User: My target is the PTS glucose transporter subunit IIA from Paenibacillus psychroresistens, or possibly one domain of it.

Target sequence: MGMKQTIAIASPLSGEVIRLEQVPDQAFALKHMGDGVAIIPTNGRLLAPFDGIVLHLVSTKHAIIIQHASGLQLLVHFGLNTVGLQGDGFIAHVANGDQVSAGQLMMEIDLEYIQSLGYSTWTPIVVANEDYRVEIDSDYKTVLAGDSGMMNVVLPV

Starting binder, a 69-residue minibinder: QSEEEARKEIEEIFLKYLRKVPDPIIRALLYEKFEEYIREAEKKGEPLSLEDFREFFESVLEELEESAD

Modelled complex:
Amino acid sequence: MGMKQTIAIASPLSGEVIRLEQVPDQAFALKHMGDGVAIIPTNGRLLAPFDGIVLHLVSTKHAIIIQHASGLQLLVHFGLNTVGLQGDGFIAHVANGDQVSAGQLMMEIDLEYIQSLGYSTWTPIVVANEDYRVEIDSDYKTVLAGDSGMMNVVLPV
Amino acid sequence: QSEEEARKEIEEIFLKYLRKVPDPIIRALLYEKFEEYIREAEKKGEPLSLEDFREFFESVLEELEESAD
Repeated sequence: MGMKQTIAIASPLSGEVIRLEQVPDQAFALKHMGDGVAIIPTNGRLLAPFDGIVLHLVSTKHAIIIQHASGLQLLVHFGLNTVGLQGDGFIAHVANGDQVSAGQLMMEIDLEYIQSLGYSTWTPIVVANEDYRVEIDSDYKTVLAGDSGMMNVVLPV
Repeated sequence: QSEEEARKEIEEIFLKYLRKVPDPIIRALLYEKFEEYIREAEKKGEPLSLEDFREFFESVLEELEESAD
């Protein structure tokens, strides 16, 4: 009782993990949307980071909140300013309320297409609800989607 | 008021409210409304105005409050 509990968040994308502070969007960089990391993706296959529920997939498909059984809510916001695409370049394989399993393909994003239109693919991945504390290993690195240890989250007591 | 100064003030107002919203879904919706506002202004080539933003922001907050009930 009262023991520290953590969950490891697998990367939902393949690419380079970077600090949120490096994202050129102050809402993310200053952690107003939550603490976490960002990924510069190498491909557009977005996988579920854990078993959970699709809590909110925006109608423009560029952002999704997945809820873990612990109550943790993870926001994956694909790209920057990508609301402007209005779903163009995004193919969703899940819907609001769906149960997902770790490693399940949730979304396909055409990176080259989006970049050809001038959009950044840099993807913040943040814990959106309060009382969940992010702990990140000191070494930011290249990951494949599904790799464990992208970041750890300390659960509230 | 220069556009740079207006943009900075607008961003400060937005960020202050954003972090105060405890519901992550509502916070994400507010963030997307803000991004749409900035994008629409840029698309039209209109300079950002603090007064126009305050009207926009108040209407968004009213909309979100009504939807919460």

What is the site like?

Advisor: The target offers a nonpolar patch, including Phe28, Met33, Val58, Ile65 and Leu75, alongside polar Asp25, His32, His62 and His77. The binder's second helix makes most contacts, while its first lies against target Gln26, Ala27 and His32. All structures and outcomes here are computed, not measured, so real binding may differ.

User: Binder Tyr31 hydrogen-bonds to target Asp25 and packs against Ala27, Phe28, Met33 and His77. Binder Glu32 hydrogen-bonds to target His62 and His77. With Y31F+E32Y, would binding get stronger?

Advisor: No, it is predicted to weaken instead. Phe31 retains target Ala27, Phe28 and Met33, and Tyr32 rests against Val58, His62, Ala63 and His77. Both positions lose their hydrogen bonds, a likely cost. The start remains the running best.

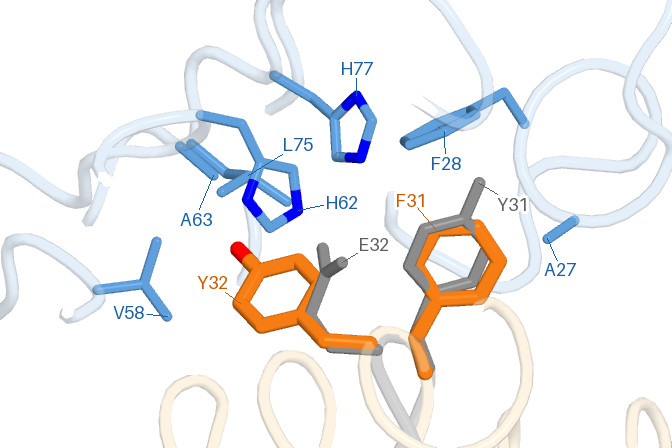
Y31F+E32Y near target Phe28, His62 and His77, with old side chains gray, new ones orange and target residues blue. In every panel, a dashed line is a polar contact in that particular model; the text goes by what most predictions agree on, which may be fewer bonds.

User: Binder Leu15 touches target Gln26, Ala27 and His32. Identify the impact of L15E+Y31L, which also replaces that tyrosine.

Advisor: Predicted binding strength drops sharply, and the binder has no reliable placement. Adding charge at a packing position and removing the ring could each contribute.

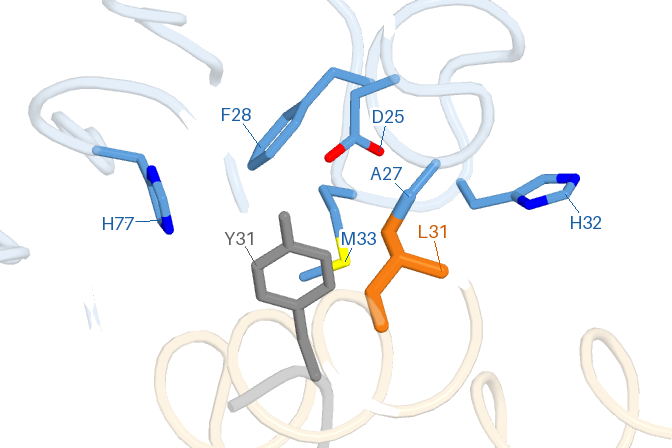
Y31L near target Asp25, Phe28 and Met33.

User: Binder Pro24 sits against target Ala128 and Asn129. Does P24G weaken binding?

Advisor: Yes, in the prediction it does. Gly24 only grazes target Ile65, Gln73 and Ala128. Proline probably supplies both packing surface and rigidity early in the second helix, while glycine offers neither.

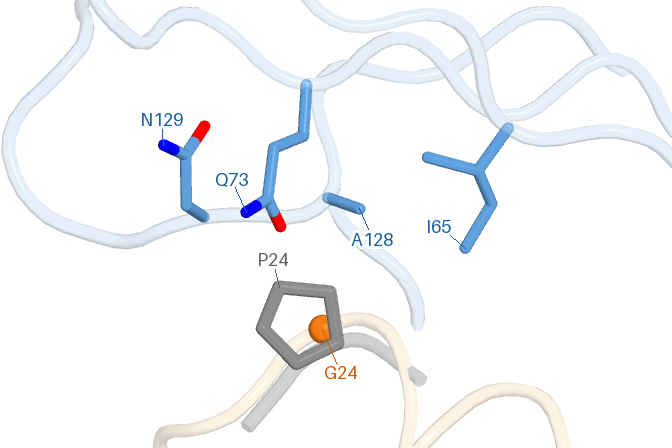
P24G near target Ala128 and Asn129.

User: Binder Glu11 touches target Gln26, and binder Arg19 touches target His32. I need something at least as good as the running best. Does E11K+R19I clear that bar?

Advisor: Yes, it roughly matches it in predicted binding, but is not carried forward. Lys11 has no lasting contact, while Ile19 still meets target His32, suggesting that contact needs no positive charge. Binder Leu15 loses His32, and binder Glu36 gains a hydrogen bond to target Gln86.

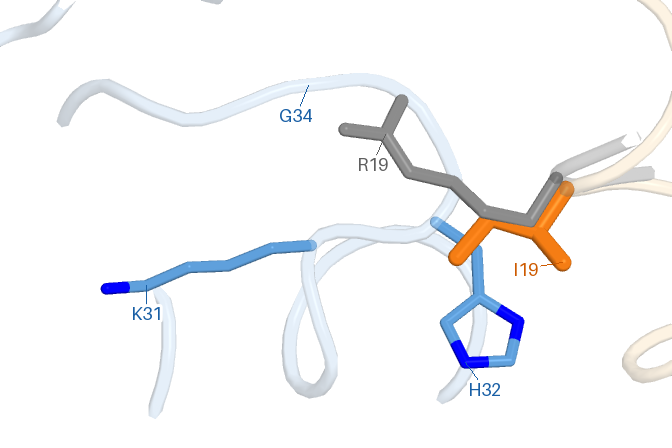
R19I near target His32.

User: Would E11T, changing only that neighbor of target Gln26, strengthen binding?

Advisor: No, predicted binding stays about the same. Thr11 just brushes Gln26, so this contact seems dispensable.

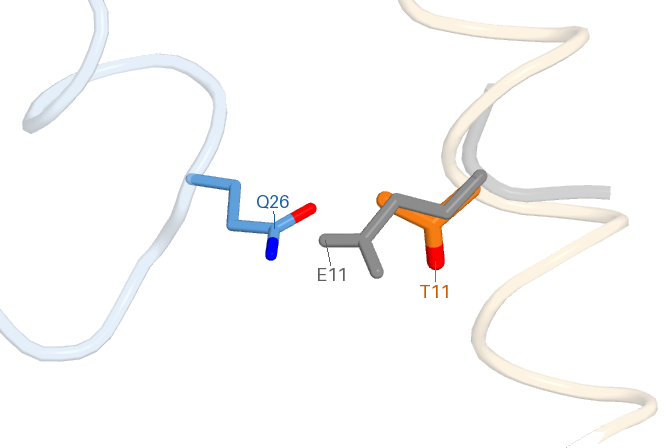
E11T near target Gln26.

User: Binder Glu35 lies close to target Asp25, both negative, and binder Glu32 bonds to the two histidines. What is the impact of E32D+E35W?

Advisor: Predicted binding strength is essentially unaffected. The shorter Asp32 keeps the bond to target His62 and touches Val83, but loses His77. Trp35 removes the like-charge pairing and leans on target Asn81. A loss and a gain may cancel.

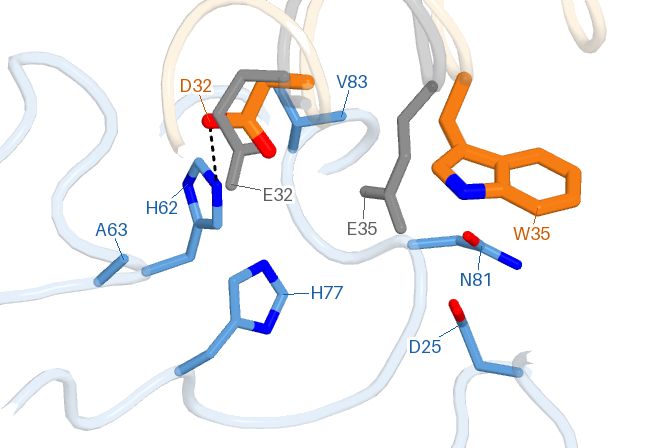
E32D+E35W near target Asp25, His62, His77 and Asn81.

User: Binder Arg27 lies against target Met33 and hydrogen-bonds to the backbone of Ala128. Does R27Y weaken binding?

Advisor: Yes, greatly, according to the model, which finds no dependable pose. A stiff ring may not fit where a flexible chain reaches the target's backbone.

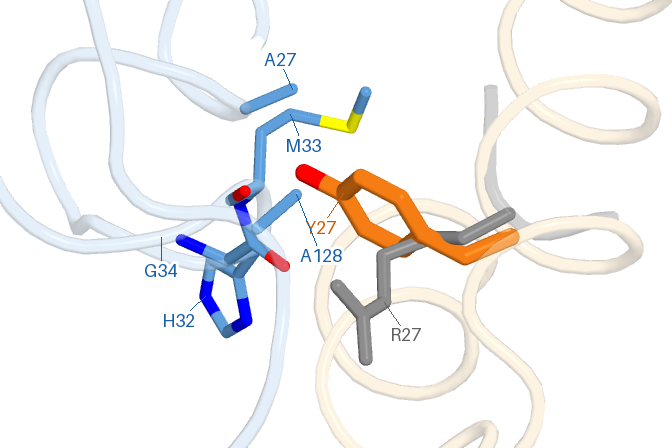
R27Y, overlaid on the running best's pose, near target Met33 and Ala128.

User: Does E35I, replacing just the glutamate near target Asp25, at least equal the running best?

Advisor: Yes, and it surpasses it in predicted binding. Ile35 packs against target Asn81 and Val83, probably exchanging repulsion for useful contact. This variant becomes the running best.

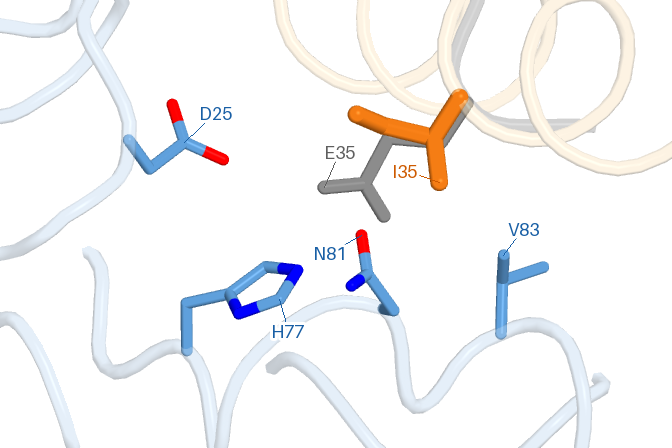
E35I near target Asp25, Asn81 and Val83.

User: Binder Leu15 now adds a backbone hydrogen bond with target His32 to its packing, and binder Arg19 still touches that histidine. Would L15A+R19E strengthen binding?

Advisor: No, it is expected to weaken. Glu19 gains a hydrogen bond to target His32, but Ala15 touches only His32, giving up Gln26 and Ala27. Lost packing is a plausible cause, though the substitutions are not separated.

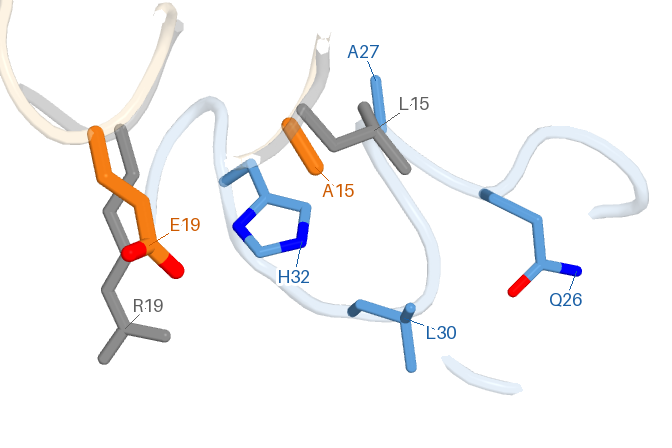
L15A+R19E near target Gln26, Ala27 and His32.

User: Binder Leu30 has no consistent target contact, whereas its neighbor Tyr31 has many. Identify the impact of L30F+Y31L.

Advisor: Predicted binding strength falls steeply, with no trustworthy pose. Both variants carrying Leu31 so far behave this way, which points toward the missing tyrosine without clearing Phe30.

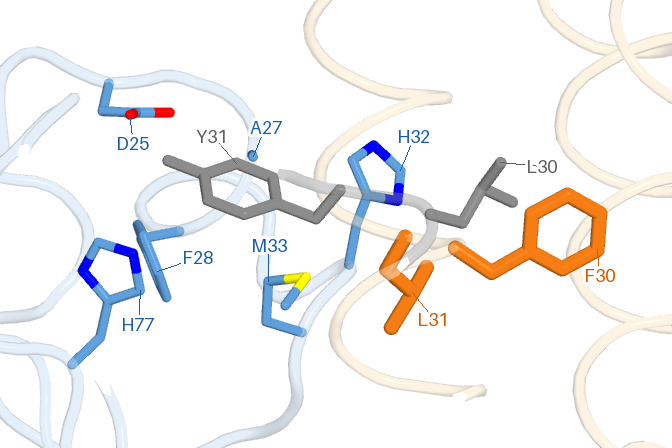
L30F+Y31L near target Asp25, Phe28 and Met33.

User: Does Y31L+I35D weaken binding? It replaces the binder's tyrosine bonded to target Asp25 and its isoleucine against Asn81 and Val83.

Advisor: Yes, the predicted loss is large. Leu31 keeps target Ala27, Phe28 and Met33 but loses Asp25 and His77, while Asp35 puts negative charge back beside Asp25. Both changes probably hurt, and binder residues 11, 15 and 24 also shed contacts.

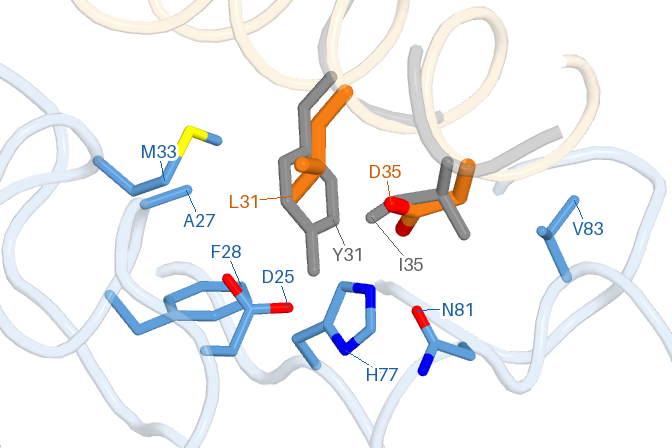
Y31L+I35D near target Asp25, Phe28 and Val83.

User: Is E32Y alone, replacing the binder's hydrogen-bond partner for target His62 and His77, at least as good as the running best?

Advisor: No, its predicted binding falls far short. Tyr32 packs against target Val58, His62, Ala63 and His77 but bonds to neither histidine. Added surface apparently cannot replace a carboxylate's polar pairing here.

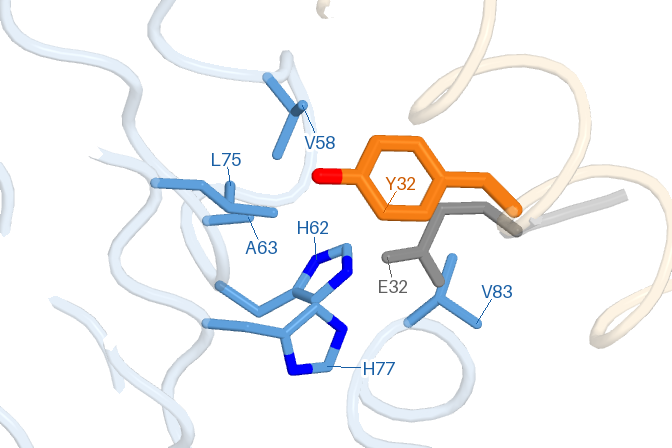
E32Y near target Val58, His62 and His77.

User: Binder Ile35 touches target Asn81 and Val83. Would its isomer, through I35L, bind more strongly?

Advisor: No, modelled binding weakens. Leu35 keeps Val83 but misses Asn81, and the binder's first helix loses some contact. Leucine branches farther from the backbone, which may suit this spot less well.

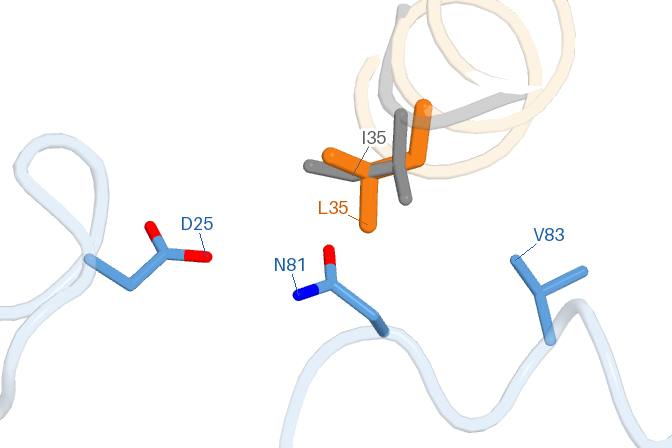
I35L near target Asn81 and Val83.

User: What is the impact of I35T+V60T? It changes the same isoleucine, plus binder Val60 in the third helix, which has no stable target contact.

Advisor: Binding strength is predicted to be about unchanged, so the running best stays. Thr35 touches both target Asn81 and Val83, while Thr60 remains uninvolved. Threonine branches at its beta carbon like isoleucine, suggesting shape matters more here than greasiness.

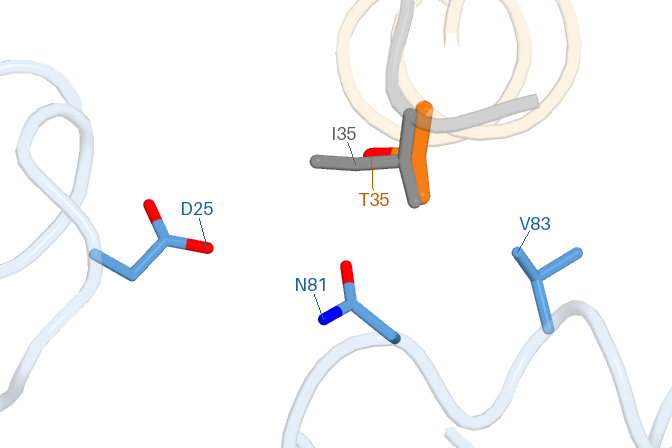
I35T near target Asp25, Asn81 and Val83.

User: Does L15V, shortening the binder residue against target Gln26, Ala27 and His32, weaken binding?

Advisor: Yes, that is the prediction. Like alanine, Val15 reaches only His32, and binder Glu11 slips off Gln26. Leucine's length seems necessary to span all three.

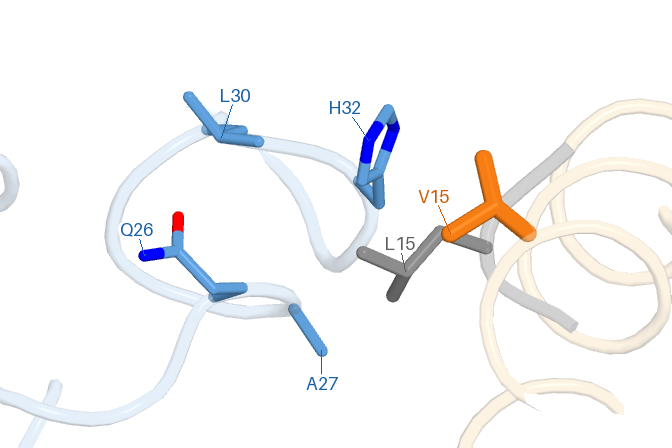
L15V near target Gln26, Ala27 and His32.

User: Binder Leu29 only skims target His56. Does L29V hold up against the running best?

Advisor: Yes, it about matches it in predicted binding, without replacing it. Val29 skims His56 too, so this position probably contributes little.

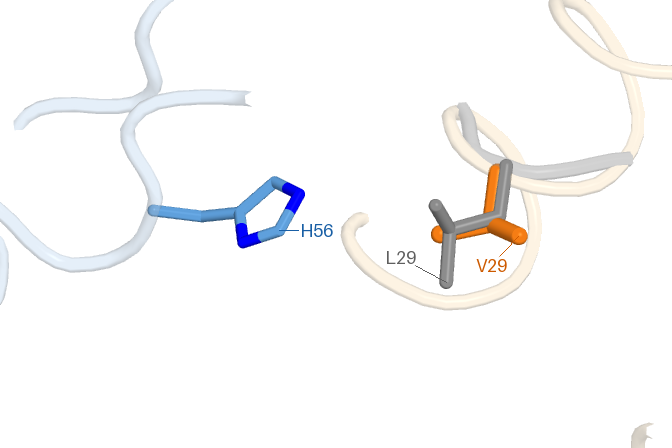
L29V near target His56.

User: Would Y31I alone strengthen binding, replacing the binder's ring against target Asp25, Ala27, Phe28, Met33 and His77?

Advisor: No, predicted binding weakens drastically, leaving no credible pose. This isolates position 31: isoleucine has neither the flat ring nor the hydroxyl, and apparently cannot stand in for tyrosine.

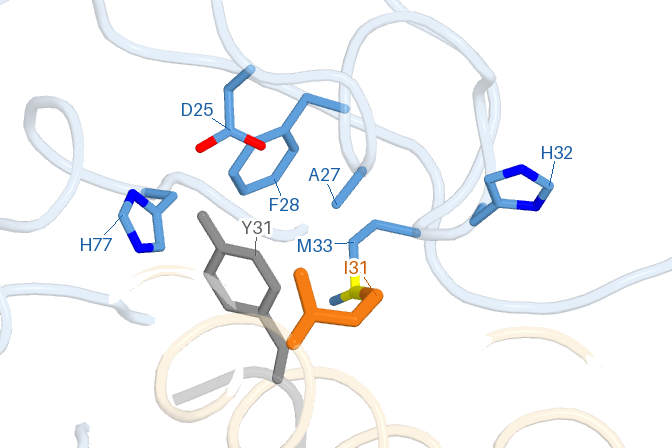
Y31I near target Asp25, Phe28, Met33 and His77.

User: Binder Arg27 contacts target Met33 and the Ala128 backbone, while binder Ala28 hardly reaches Met33. Identify the impact of R27K+A28L.

Advisor: Predicted binding strength increases, making this the running best. Lys27 stays against target Met33 and hydrogen-bonds to the His32 backbone instead. Leu28 nestles among target Val58, Ala63, Ile65 and Leu75. Filling that nonpolar patch is an attractive explanation, but neither substitution appears alone, so the credit belongs to the pair.

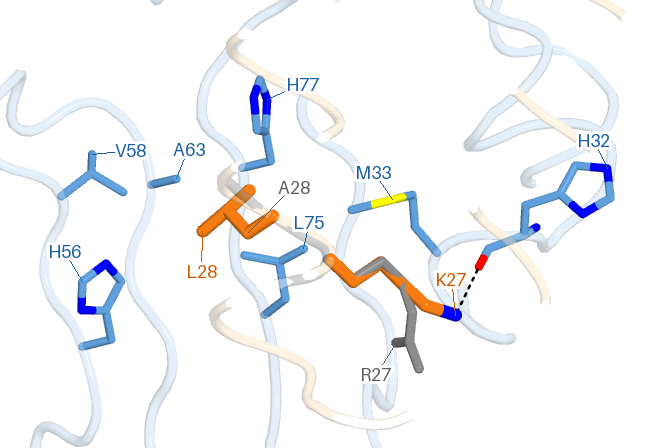
R27K+A28L near target His32, Met33, Val58 and Leu75.

User: Binder Pro24 still touches target Ala128 and Asn129, and binder Glu32 bonds to His62 and His77 while touching Val83. Does P24K+E32R weaken binding?

Advisor: Yes, severely in the prediction, and no convincing pose remains. It removes the rigid proline and reverses the charge facing the histidines, and either could be responsible.

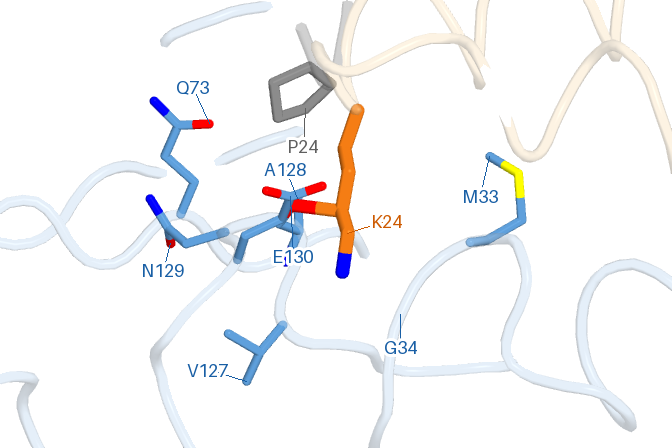
P24K near target Gln73, Ala128 and Asn129.

User: Which design is best overall?

Advisor: The one carrying R27K+A28L+E35I. Its predicted binding is far better than the start's, and its interface is modelled with confidence.

Final sequence: QSEEEARKEIEEIFLKYLRKVPDPIIKLLLYEKFIEYIREAEKKGEPLSLEDFREFFESVLEELEESAD

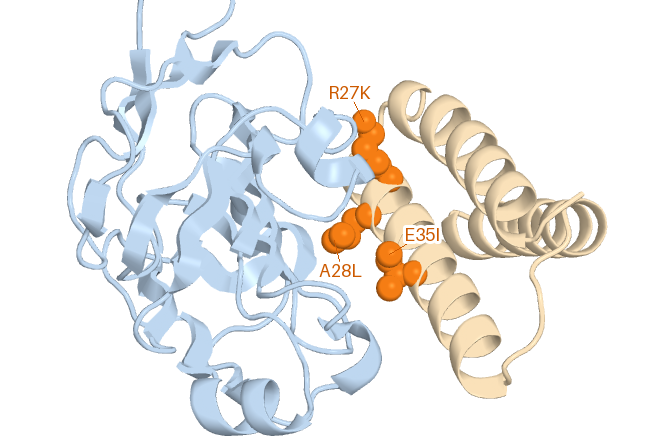
The final complex, with the target pale blue, the binder pale orange and side chains that differ from the start as orange spheres.

User: What does this target want from a binder?

Advisor: The predictions favor a second helix combining close packing with well-placed hydrogen bonds. They prefer binder Tyr31, covering target Phe28 and Met33 and bonding to Asp25, and a carboxylate at binder position 32, ideally glutamate reaching both His62 and His77. Position 35 does best with an uncharged, beta-branched residue against target Asn81 and Val83. Binder Lys27 and Leu28 are favored together, one bonding to the target's backbone and the other filling its nonpolar patch. Binder Pro24 and Leu15 supply flanking packing, while positions 11 and 29 look tolerant.

The predictions argue against aliphatic replacements for binder Tyr31, tyrosine at 27 or 32, glycine at 24, shorter side chains at 15, and leucine or negative charge at 35, beside target Asp25.